# Design review of a nanobody against a Wilnyevirus DUF4926 protein

The target, a DUF4926 domain-containing protein from Wilnyevirus: MSDRSRVDTVDAFAVEPQDYVRFTDGTGVHEGAVLAVEDRGDTVTLVLSDDLEGDTIAYELEALAQVDILGFVSELEEVA

The starting binder, a 123-residue nanobody: QVQLQESGGGLVQPGGSLRLSCAASGDTSRIFAVGWYRQAPGHQRELVAVKFDSGEINYTESVKGRFTISRDNARKMVYLQMNSLKPEDTAVYYCNAGETDSDGNISGGYNYWGQGTQVTVSS

The predicted pose of the binder on its target:
């Protein structure tokens, strides 16, 4: 397991597949690899890997919600 | 509740093609996304393709240009057309459907999974 420090903070609409992200919403703090994204205009949907357990969880965020980028999946998979 | 059933897997030579099908049954009214994932032995399950109810589609990089996801809402079917198959595509392929919660919220919703269909690409 690598200890991940924040690389950047972006608006949710700027999140891309293969980003490893962290963000907070009304249900808590969430972290994971972004598998897929949907731009819905005022909101975006992020499909995250649930701690690499082989399941997925989707989150709908305001397009301008702040999302921390902790790294990128291709680099993390090679290191981890 | 939604139930998913895959079909169409099999053994194919490199360069060949397969079309996977996924039949959905039950209450599909809250499905906001459908997709295909795959898992090879010794590897984590990975996204292959996802299609959102907006029509937007995401593919993993290794399949772009070769695989096509499609959906027939009237028949409650999801398809994955796989062309130019490579040995690296060998895996169990799972159909997936993402559902909103009972209040219609995407966040925190669960996914339904099929039982998987084996695709083997070997000469």
């Amino acid at each position: 397991m690598s200890d991940r420090s924040r690389v950047d903070t972006v608006d949710a609409f700027a999140v891309e597949p293969q980003d490893y992200v962290r963000f907070t919403d009304g249900t808590g703090v969430h972290e994971g690899a972004v598998l897929a994204v949907e731009d819905r205009g005022d909101t975006v949907t992020l499909v995250l890997s649930d701690d690499l357990e082989g399941d997925t969880i989707a989150y709908e965020l305001e397009a301008l919600a702040q999302v921390d980028i902790l790294g990128f999946v291709s680099e993390l998979e090679e290191v981890a | 509740q939604v139930q998913l059933q895959e079909s169409g897997g099999g053994l194919v030579q490199p360069g060949g093609s397969l079309r996977l099908s996924c039949a959905a049954s039950g209450d599909t009214s809250r499905i906001f996304a459908v997709g295909w994932y795959r898992q090879a032995p010794g590897h984590q399950r990975e996204l292959v393709a996802v299609k959102f109810d907006s029509g937007e589609i995401n593919y993993t990089e290794s399949v772009k240009g070769r695989f096509t996801i499609s959906r027939d809402n009237a028949r409650k079917m999801v398809y994955l057309q796989m062309n130019s198959l490579k040995p690296e595509d060998t895996a169990v392929y799972y159909c997936n459907a993402g559902e909103t919660d009972s209040d219609g919220n995407i966040s925190g919703g669960y996914n339904y999974w099929g039982q998987g269909t084996q695709v083997t690409v070997s000469s």

The site lies mostly on target strands. Leu35, Ala36, Val37 and Val47 offer a hydrophobic patch, bordered by the charged Glu38, Asp39 and Arg40, while the stretch from Gly54 to Glu60 offers backbone and side-chain hydrogen bonds. The nanobody's CDR2 covers target Ala36 to Arg40, its CDR3 follows target Thr56 to Glu60, and its CDR1 touches target Ala58. Framework residues also take part.

Numbering is sequential along each chain, with no antibody scheme, and every edit is to the binder. The structures and binding effects described here, however plausible, are computed predictions and have not been measured.

1. The first design changes Phe32 to Leu in CDR1 and Ser54 to Asn in CDR2. Phe32 rests against target Ala58, and Ser54 hydrogen-bonds to target Glu38. The variant's predicted affinity is far lower than that of the starting design, which remains the incumbent. No reliable pose emerges, so the cost could lie in the lost ring, the longer polar side chain or both.

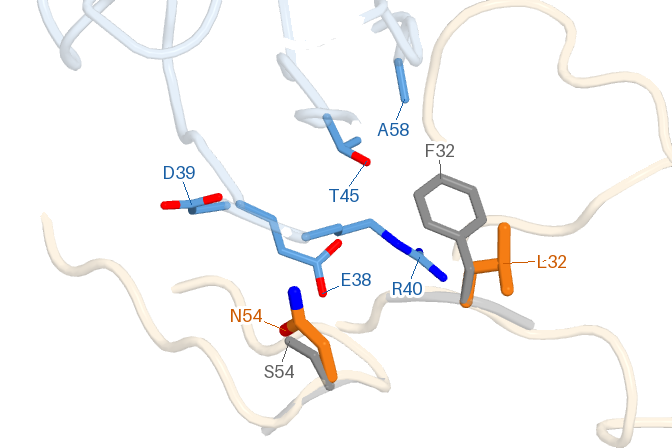
Ser54 to Asn and Phe32 to Leu, overlaid on the earlier pose near target Glu38 and Ala58, with old side chains gray, new ones orange and target residues blue. Throughout, dashed lines are the polar contacts of just the one model drawn; only those that persist from model to model count as bonds in the text.

2. This design changes Ser54 to Ala, Asn58 to Arg and Ser107 to Asn. Ser54 bonds to target Glu38, while Asn58 touches target Ala36 and bonds to the Val37 backbone. In CDR3, Ser107 touches target Tyr59 and bonds to the Glu60 backbone. The modelled interface after these edits is much less stable. The binder cannot be placed with confidence. Alanine has no hydroxyl for Glu38 and arginine may be too long for the backbone bond, but neither effect is isolated.

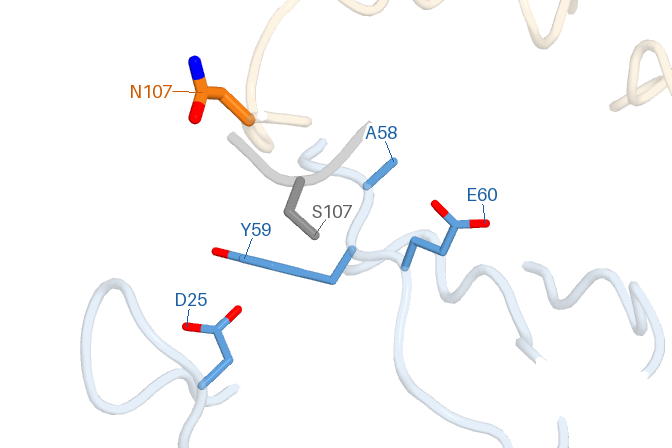
Ser107 to Asn, overlaid on the earlier pose near target Tyr59 and Glu60.

3. Phe32 to Leu is now paired with Ser107 to Asn, altering the contacts with target Ala58, Tyr59 and Glu60. In silico, the pair should sharply lower affinity for the target. The pose is uncertain even though CDR2 is intact, which suggests that disturbing the binder along this one strand can be enough.

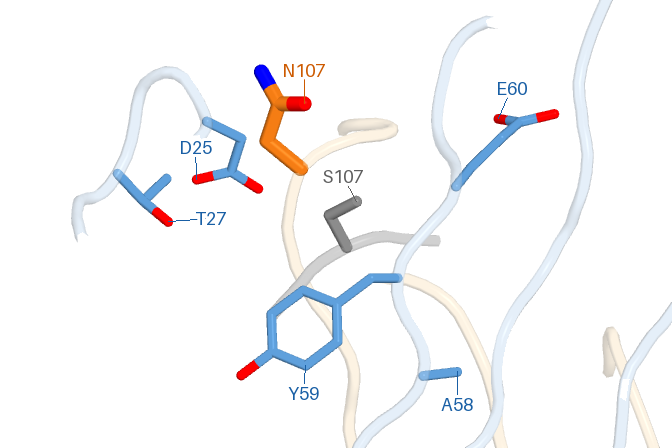
Ser107 to Asn, superposed on the earlier pose beside target Thr27, Ala58, Tyr59 and Glu60.

4. The edits are Ser54 to His, Asn58 to Thr and Ser107 to Arg. The old residues hydrogen-bond to target Glu38, the Val37 backbone and the Glu60 backbone, respectively. The variant behaves in prediction as a severely compromised binder. Its contacts are unresolved. Plausibly, bulky replacements crowd the serine sites, or threonine falls short of the backbone that asparagine reaches.

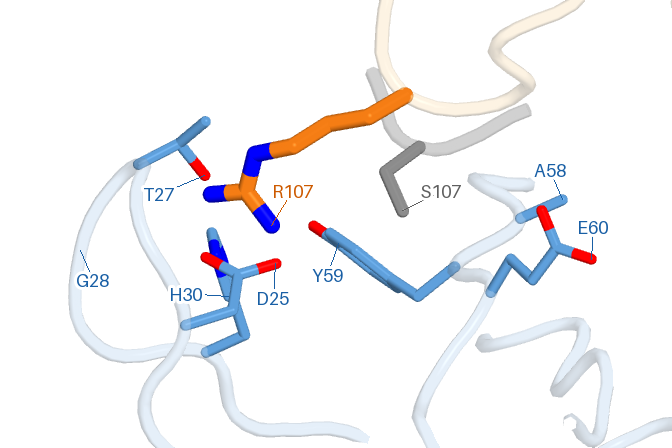
Ser107 to Arg, overlaid on the earlier pose near target Asp25, Thr27, Tyr59 and Glu60.

5. This design changes Phe32 to Tyr, Glu56 to Gln and Ser107 to His. Phe32 meets target Ala58 and Ser107 meets target Tyr59 and Glu60. In CDR2, Glu56 lies against target Glu38 and bonds to the Asp39 backbone. Predicted target binding is enhanced, and the design becomes the incumbent with all three edits. Tyr32 and Gln56 keep the old contacts, while His107 trades the serine's for contact with target Thr27. A likely benefit is that glutamine keeps the hydrogen bond without placing negative charge beside target acids, though its share cannot be separated.

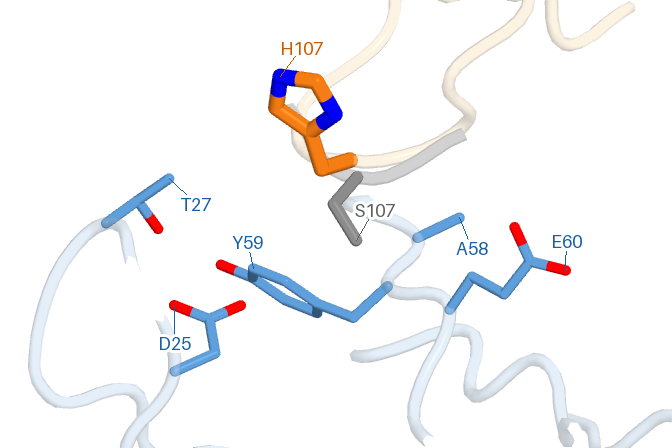
Ser107 to His, with target Thr27, Tyr59 and Glu60.

6. CDR2 receives Phe52 to Arg, Asp53 to Asn and Ser54 to Lys. Phe52 covers target Ala36, Val37, Glu38, Thr45 and Val47. Asp53 forms a salt bridge with target Arg40 but sits near Glu38, the partner of Ser54. Against the incumbent, this design is predicted to lose heavily on binding. No dependable pose is found. Positive charge near Glu38 apparently cannot make up for removing the ring and its neighbours' polar contacts.

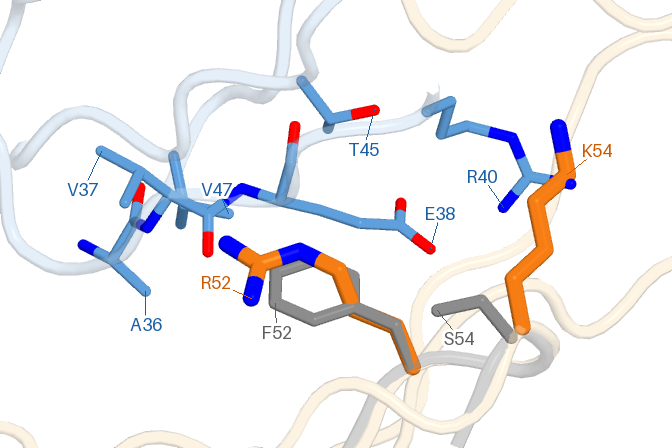
Phe52 to Arg and Ser54 to Lys, overlaid on the earlier pose near target Ala36, Glu38, Arg40 and Val47.

7. Tyr32 to Val and Gln56 to His replace a ring on target Ala58 and an amide that meets target Glu38 and the Asp39 backbone. Computed affinity appears far lower than the incumbent's. With the placement unsettled, one can only infer that valine is too short or that histidine cannot copy glutamine's bonding geometry.

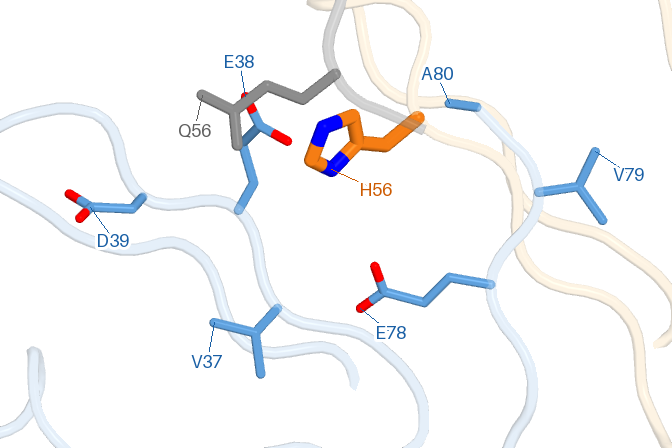
Gln56 to His, with target Val37, Glu38 and Asp39.

8. This design changes Phe52 to Leu and, in CDR3, Ile106 to Val and Asn111 to Asp. Phe52 covers the hydrophobic patch, Ile106 touches target Thr45 and Ala58, and Asn111 bonds to the target Thr56 backbone. The resulting interface is expected to be far less stable. No clear binding mode remains. These conservative edits may thin the packing while bringing an acid close to target Asp55.

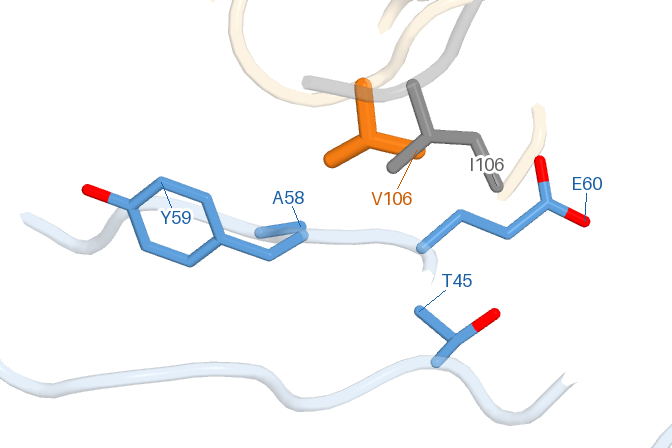
Ile106 to Val, superposed on the earlier pose near target Thr45, Ala58 and Glu60.

9. The edits are Tyr32 to Glu, Phe52 to Tyr and Asn111 to Thr, at positions touching target Ala58, the hydrophobic patch and the Thr56 backbone, respectively. In silico, they should greatly reduce affinity. The new contacts cannot be read reliably. Glutamate seems a poor partner for alanine's methyl group, and a hydroxyl at binder position 52 may be costly to bury, but neither is tested alone.

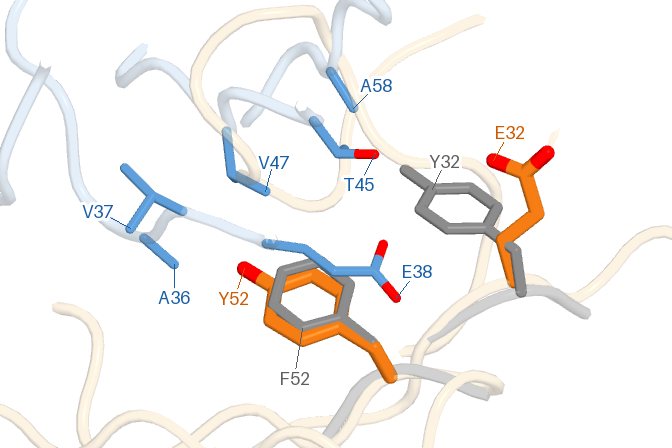
Phe52 to Tyr and Tyr32 to Glu, overlaid on the earlier pose near target Ala36, Glu38, Val47 and Ala58.

10. Asn58 to Phe and Asn111 to Ser replace residues that hydrogen-bond to the target backbone at Val37 and Thr56. The variant is modelled as a much weaker binder. It has no well-defined pose. Phenylalanine's side chain cannot replace an amide's hydrogen bonds and serine has less reach, so lost backbone recognition is a reasonable explanation.

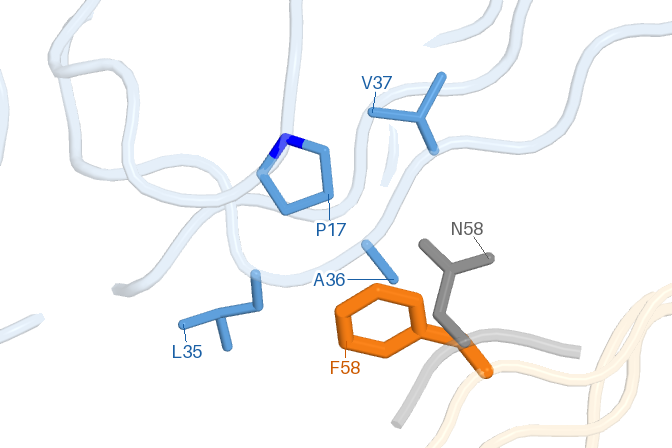
Asn58 to Phe, with target Pro17, Leu35, Ala36 and Val37.

11. This design returns Tyr32 to Phe and changes Gly108 to Asp in CDR3. Tyr32 touches target Ala58, while Gly108 has no lasting target contact in the incumbent. Predicted target binding is greatly diminished. Phe32 still touches Ala58 and Asp108 finds no steady partner, so the contacts do not explain the loss. Aspartate may restrict a loop shape that glycine allows, or bring unwelcome charge to an acidic target.

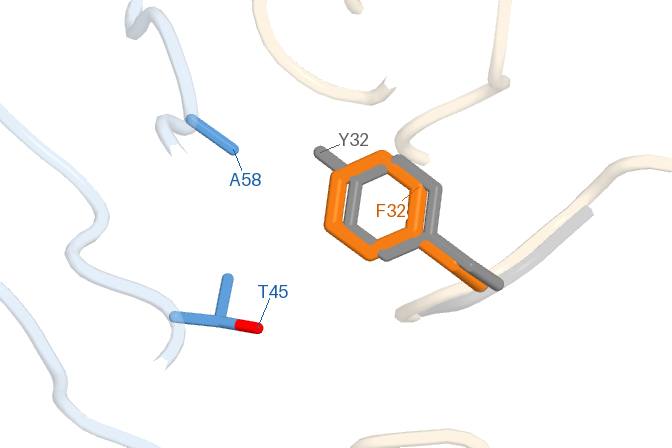
Tyr32 to Phe, with target Thr45 and Ala58.

12. The edits are Asp53 to Ser, Ser54 to Thr and Gln56 to Glu. These CDR2 residues supply the salt bridge to target Arg40 and hydrogen bonds to target Glu38 and the Asp39 backbone. Against the incumbent, the design likely loses by a wide margin in predicted binding. Its pose is unreliable. Removing the salt bridge, adding a branch beside Glu38 and restoring an acid near target acids could each contribute.

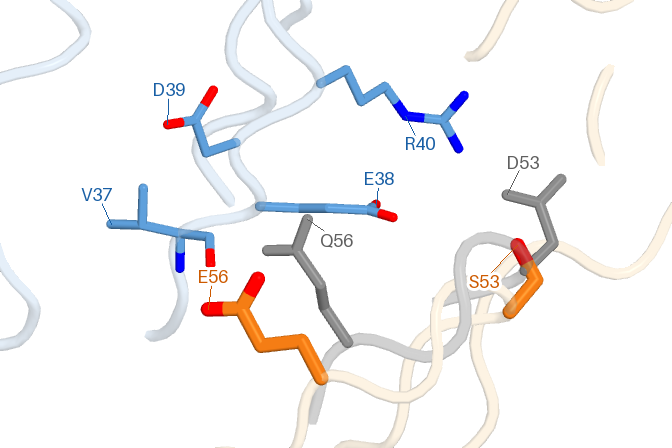
Asp53 to Ser and Gln56 to Glu, with target Glu38, Asp39 and Arg40.

13. CDR3 receives Gly98 to Tyr, His107 to Ser and Tyr110 to Arg. His107 touches target Thr27, and the other two have no persistent target contact. Predicted affinity is higher than the incumbent's, and all three edits carry forward. Tyr98 lies against target Val47 and hydrogen-bonds to Thr56, while Ser107 recovers target Tyr59 and the Glu60 backbone. In the framework, Tyr37 gains contact with target Leu35 and Trp113 loses its packing against target Asp55. The added ring and restored backbone bond plausibly drive the gain. Arg110 has no steady partner, although its charge may suit the acidic target.

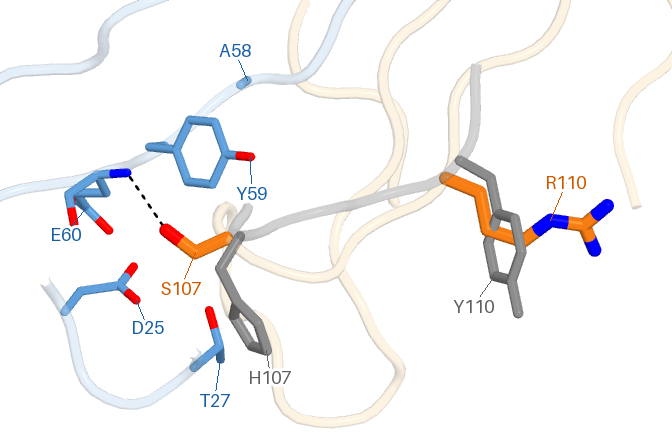
His107 to Ser and Tyr110 to Arg, with target Thr27, Tyr59 and Glu60.

14. This design changes Tyr32 to Phe and Ile106 to Arg. Tyr32 now only grazes target Ala58, and Ile106 rests on target Ala58 and Glu60. The modelled interface is more stable, making this design the incumbent. Phe32 settles against Ala58. Arg106 forms a salt bridge with target Glu38, hydrogen-bonds to Thr45 and lies along Arg40 and Glu60, and binder Val50 gains contact with target Ala36. Arginine's new bonds probably outweigh its closeness to the positive Arg40, though the ring edit may also help.

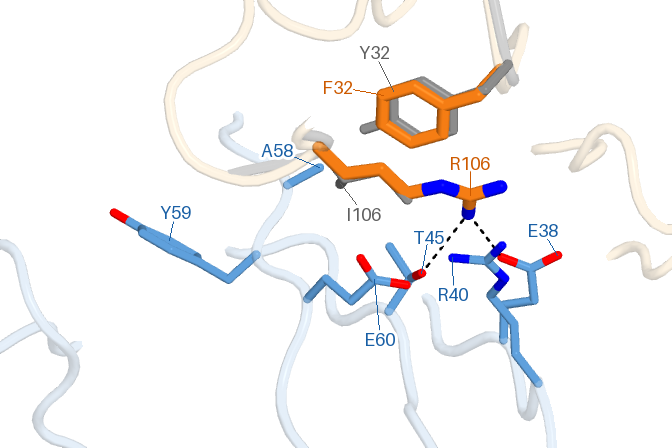
Ile106 to Arg and Tyr32 to Phe, with target Glu38, Arg40, Thr45, Ala58 and Glu60.

15. Phe52 to His and Ser54 to Asn replace the ring on the hydrophobic patch and the serine bonded to target Glu38. In silico, these edits should lower affinity substantially. No trustworthy pose results. Histidine may be too small and polar for the patch, but Asn54 also appears in design 1 and could share the blame.

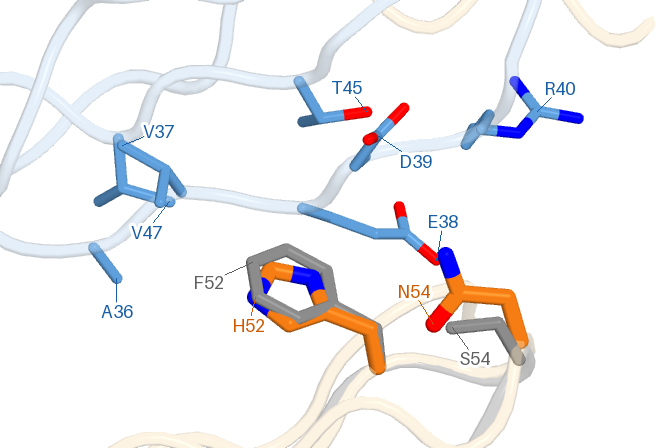
Phe52 to His and Ser54 to Asn, overlaid on the earlier pose near target Ala36, Glu38 and Val47.

16. The edits are Asp53 to Glu, Asn58 to Asp and Ser107 to His. Asp53 now sits near target Glu38 without its earlier salt bridge. Asn58 meets target Ala36 and the Val37 backbone, and Ser107 meets target Tyr59 and the Glu60 backbone. The variant behaves computationally as a badly compromised binder. Glu53 has no steady contact, Asp58 keeps the old ones, and Val50 leaves target Ala36. His107 touches target Thr27 and Tyr59 but lacks the backbone bond. Since design 5 accommodates His107, the added negative charge at binder position 58 is also a suspect.

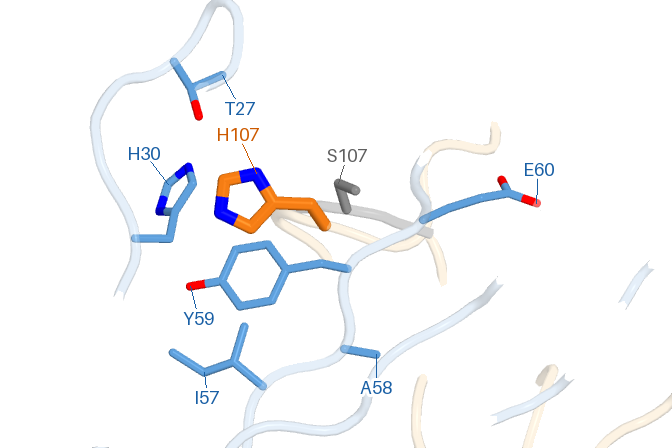
Ser107 to His, with target Thr27, His30, Tyr59 and Glu60.

17. This design changes Gln56 to Tyr, Arg106 to Ile and Ser107 to Ala. Gln56 and Ser107 bond to the target backbone at Asp39 and Glu60, while Arg106 bonds to target Glu38 and Thr45. Computed target binding is sharply diminished. Tyr56 lies against target Glu38 and Asp39, Ile106 spans target Ala58 to Glu60, and Ala107 only brushes target Thr27 and Ala58. The polar bonds at all three positions are gone, and packing alone seems a poor substitute.

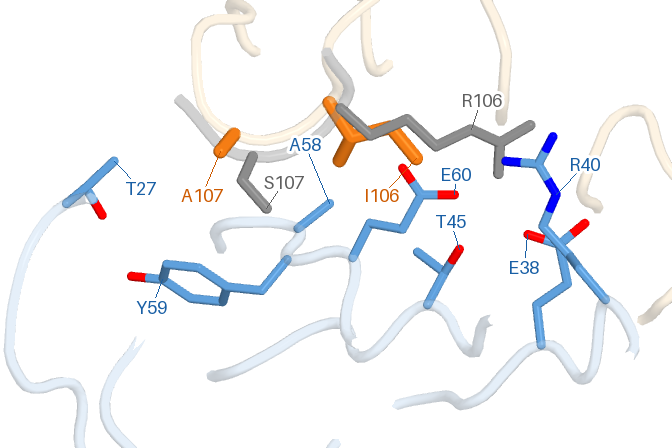
Arg106 to Ile and Ser107 to Ala, with target Glu38, Thr45, Ala58, Tyr59 and Glu60.

18. The edits are Tyr98 to Phe, Arg106 to Glu and Ser107 to Ala. Tyr98 engages target Val47 and Thr56, Arg106 pairs with target Glu38, and Ser107 bonds to the target Glu60 backbone. Against the incumbent, the design is expected to lose heavily on binding. Its placement is uncertain. Glutamate near target Glu38 and Glu60 would plausibly be repelled, and the other edits each remove a hydroxyl.

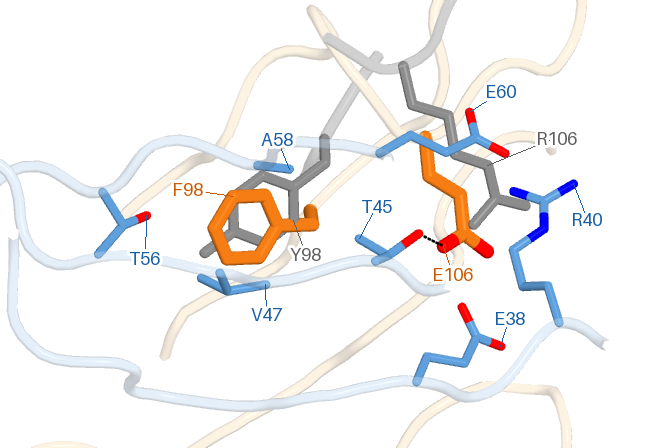
Arg106 to Glu and Tyr98 to Phe, overlaid on the earlier pose near target Glu38, Val47, Thr56 and Glu60.

The best design overall is design 14: QVQLQESGGGLVQPGGSLRLSCAASGDTSRIFAVGWYRQAPGHQRELVAVKFDSGQINYTESVKGRFTISRDNARKMVYLQMNSLKPEDTAVYYCNAYETDSDGNRSGGRNYWGQGTQVTVSS

It differs from the start by Glu56 to Gln, Gly98 to Tyr, Ile106 to Arg and Tyr110 to Arg, with positions 32 and 107 back at their original residues. Its interface is modelled with confidence, and its predicted binding is far better than the starting design's.

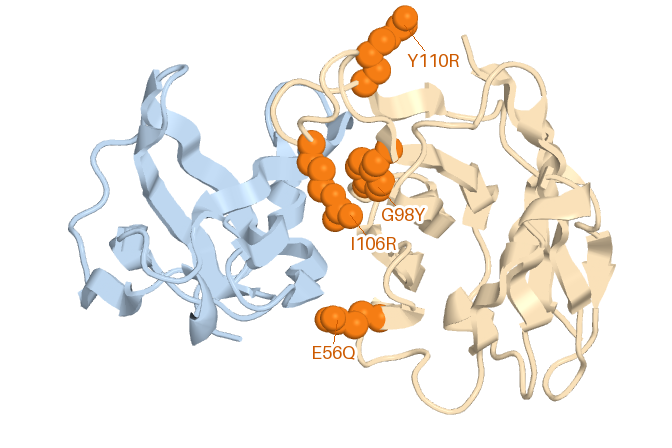
The whole final complex, with the target pale blue, the binder pale orange and side chains that differ from the start as orange spheres.

The predictions favor a binder with aromatic packing surrounded by well-fitted polar groups. Phe52 covers the target patch around Ala36 and Val47, Tyr98 reaches target Val47 and Thr56, and Phe or Tyr at position 32 meets target Ala58. The framework adds Tyr37 and Leu47 on target Leu35, with Arg45 and Trp113 bonding to target Gly54 and Asp55.

Along the target backbone, the favored partners are neutral and polar: Asn58 for Val37, Gln56 for Asp39, Asn111 for Thr56 and Ser107 for Glu60. Target Glu38 is best served by a small serine at binder position 54 and a long, positive arginine at 106.

The predictions argue against replacing Phe52, removing the ring at 32, enlarging Ser54, adding acids to the binding loops or trading hydrogen bonds for packing alone. Positive charge is no general remedy, since designs placing Arg or Lys at 52, 54, 58 or 107 all fare far worse. Because every design combines edits, these preferences are inferred from groups of changes, and none is established for a single residue.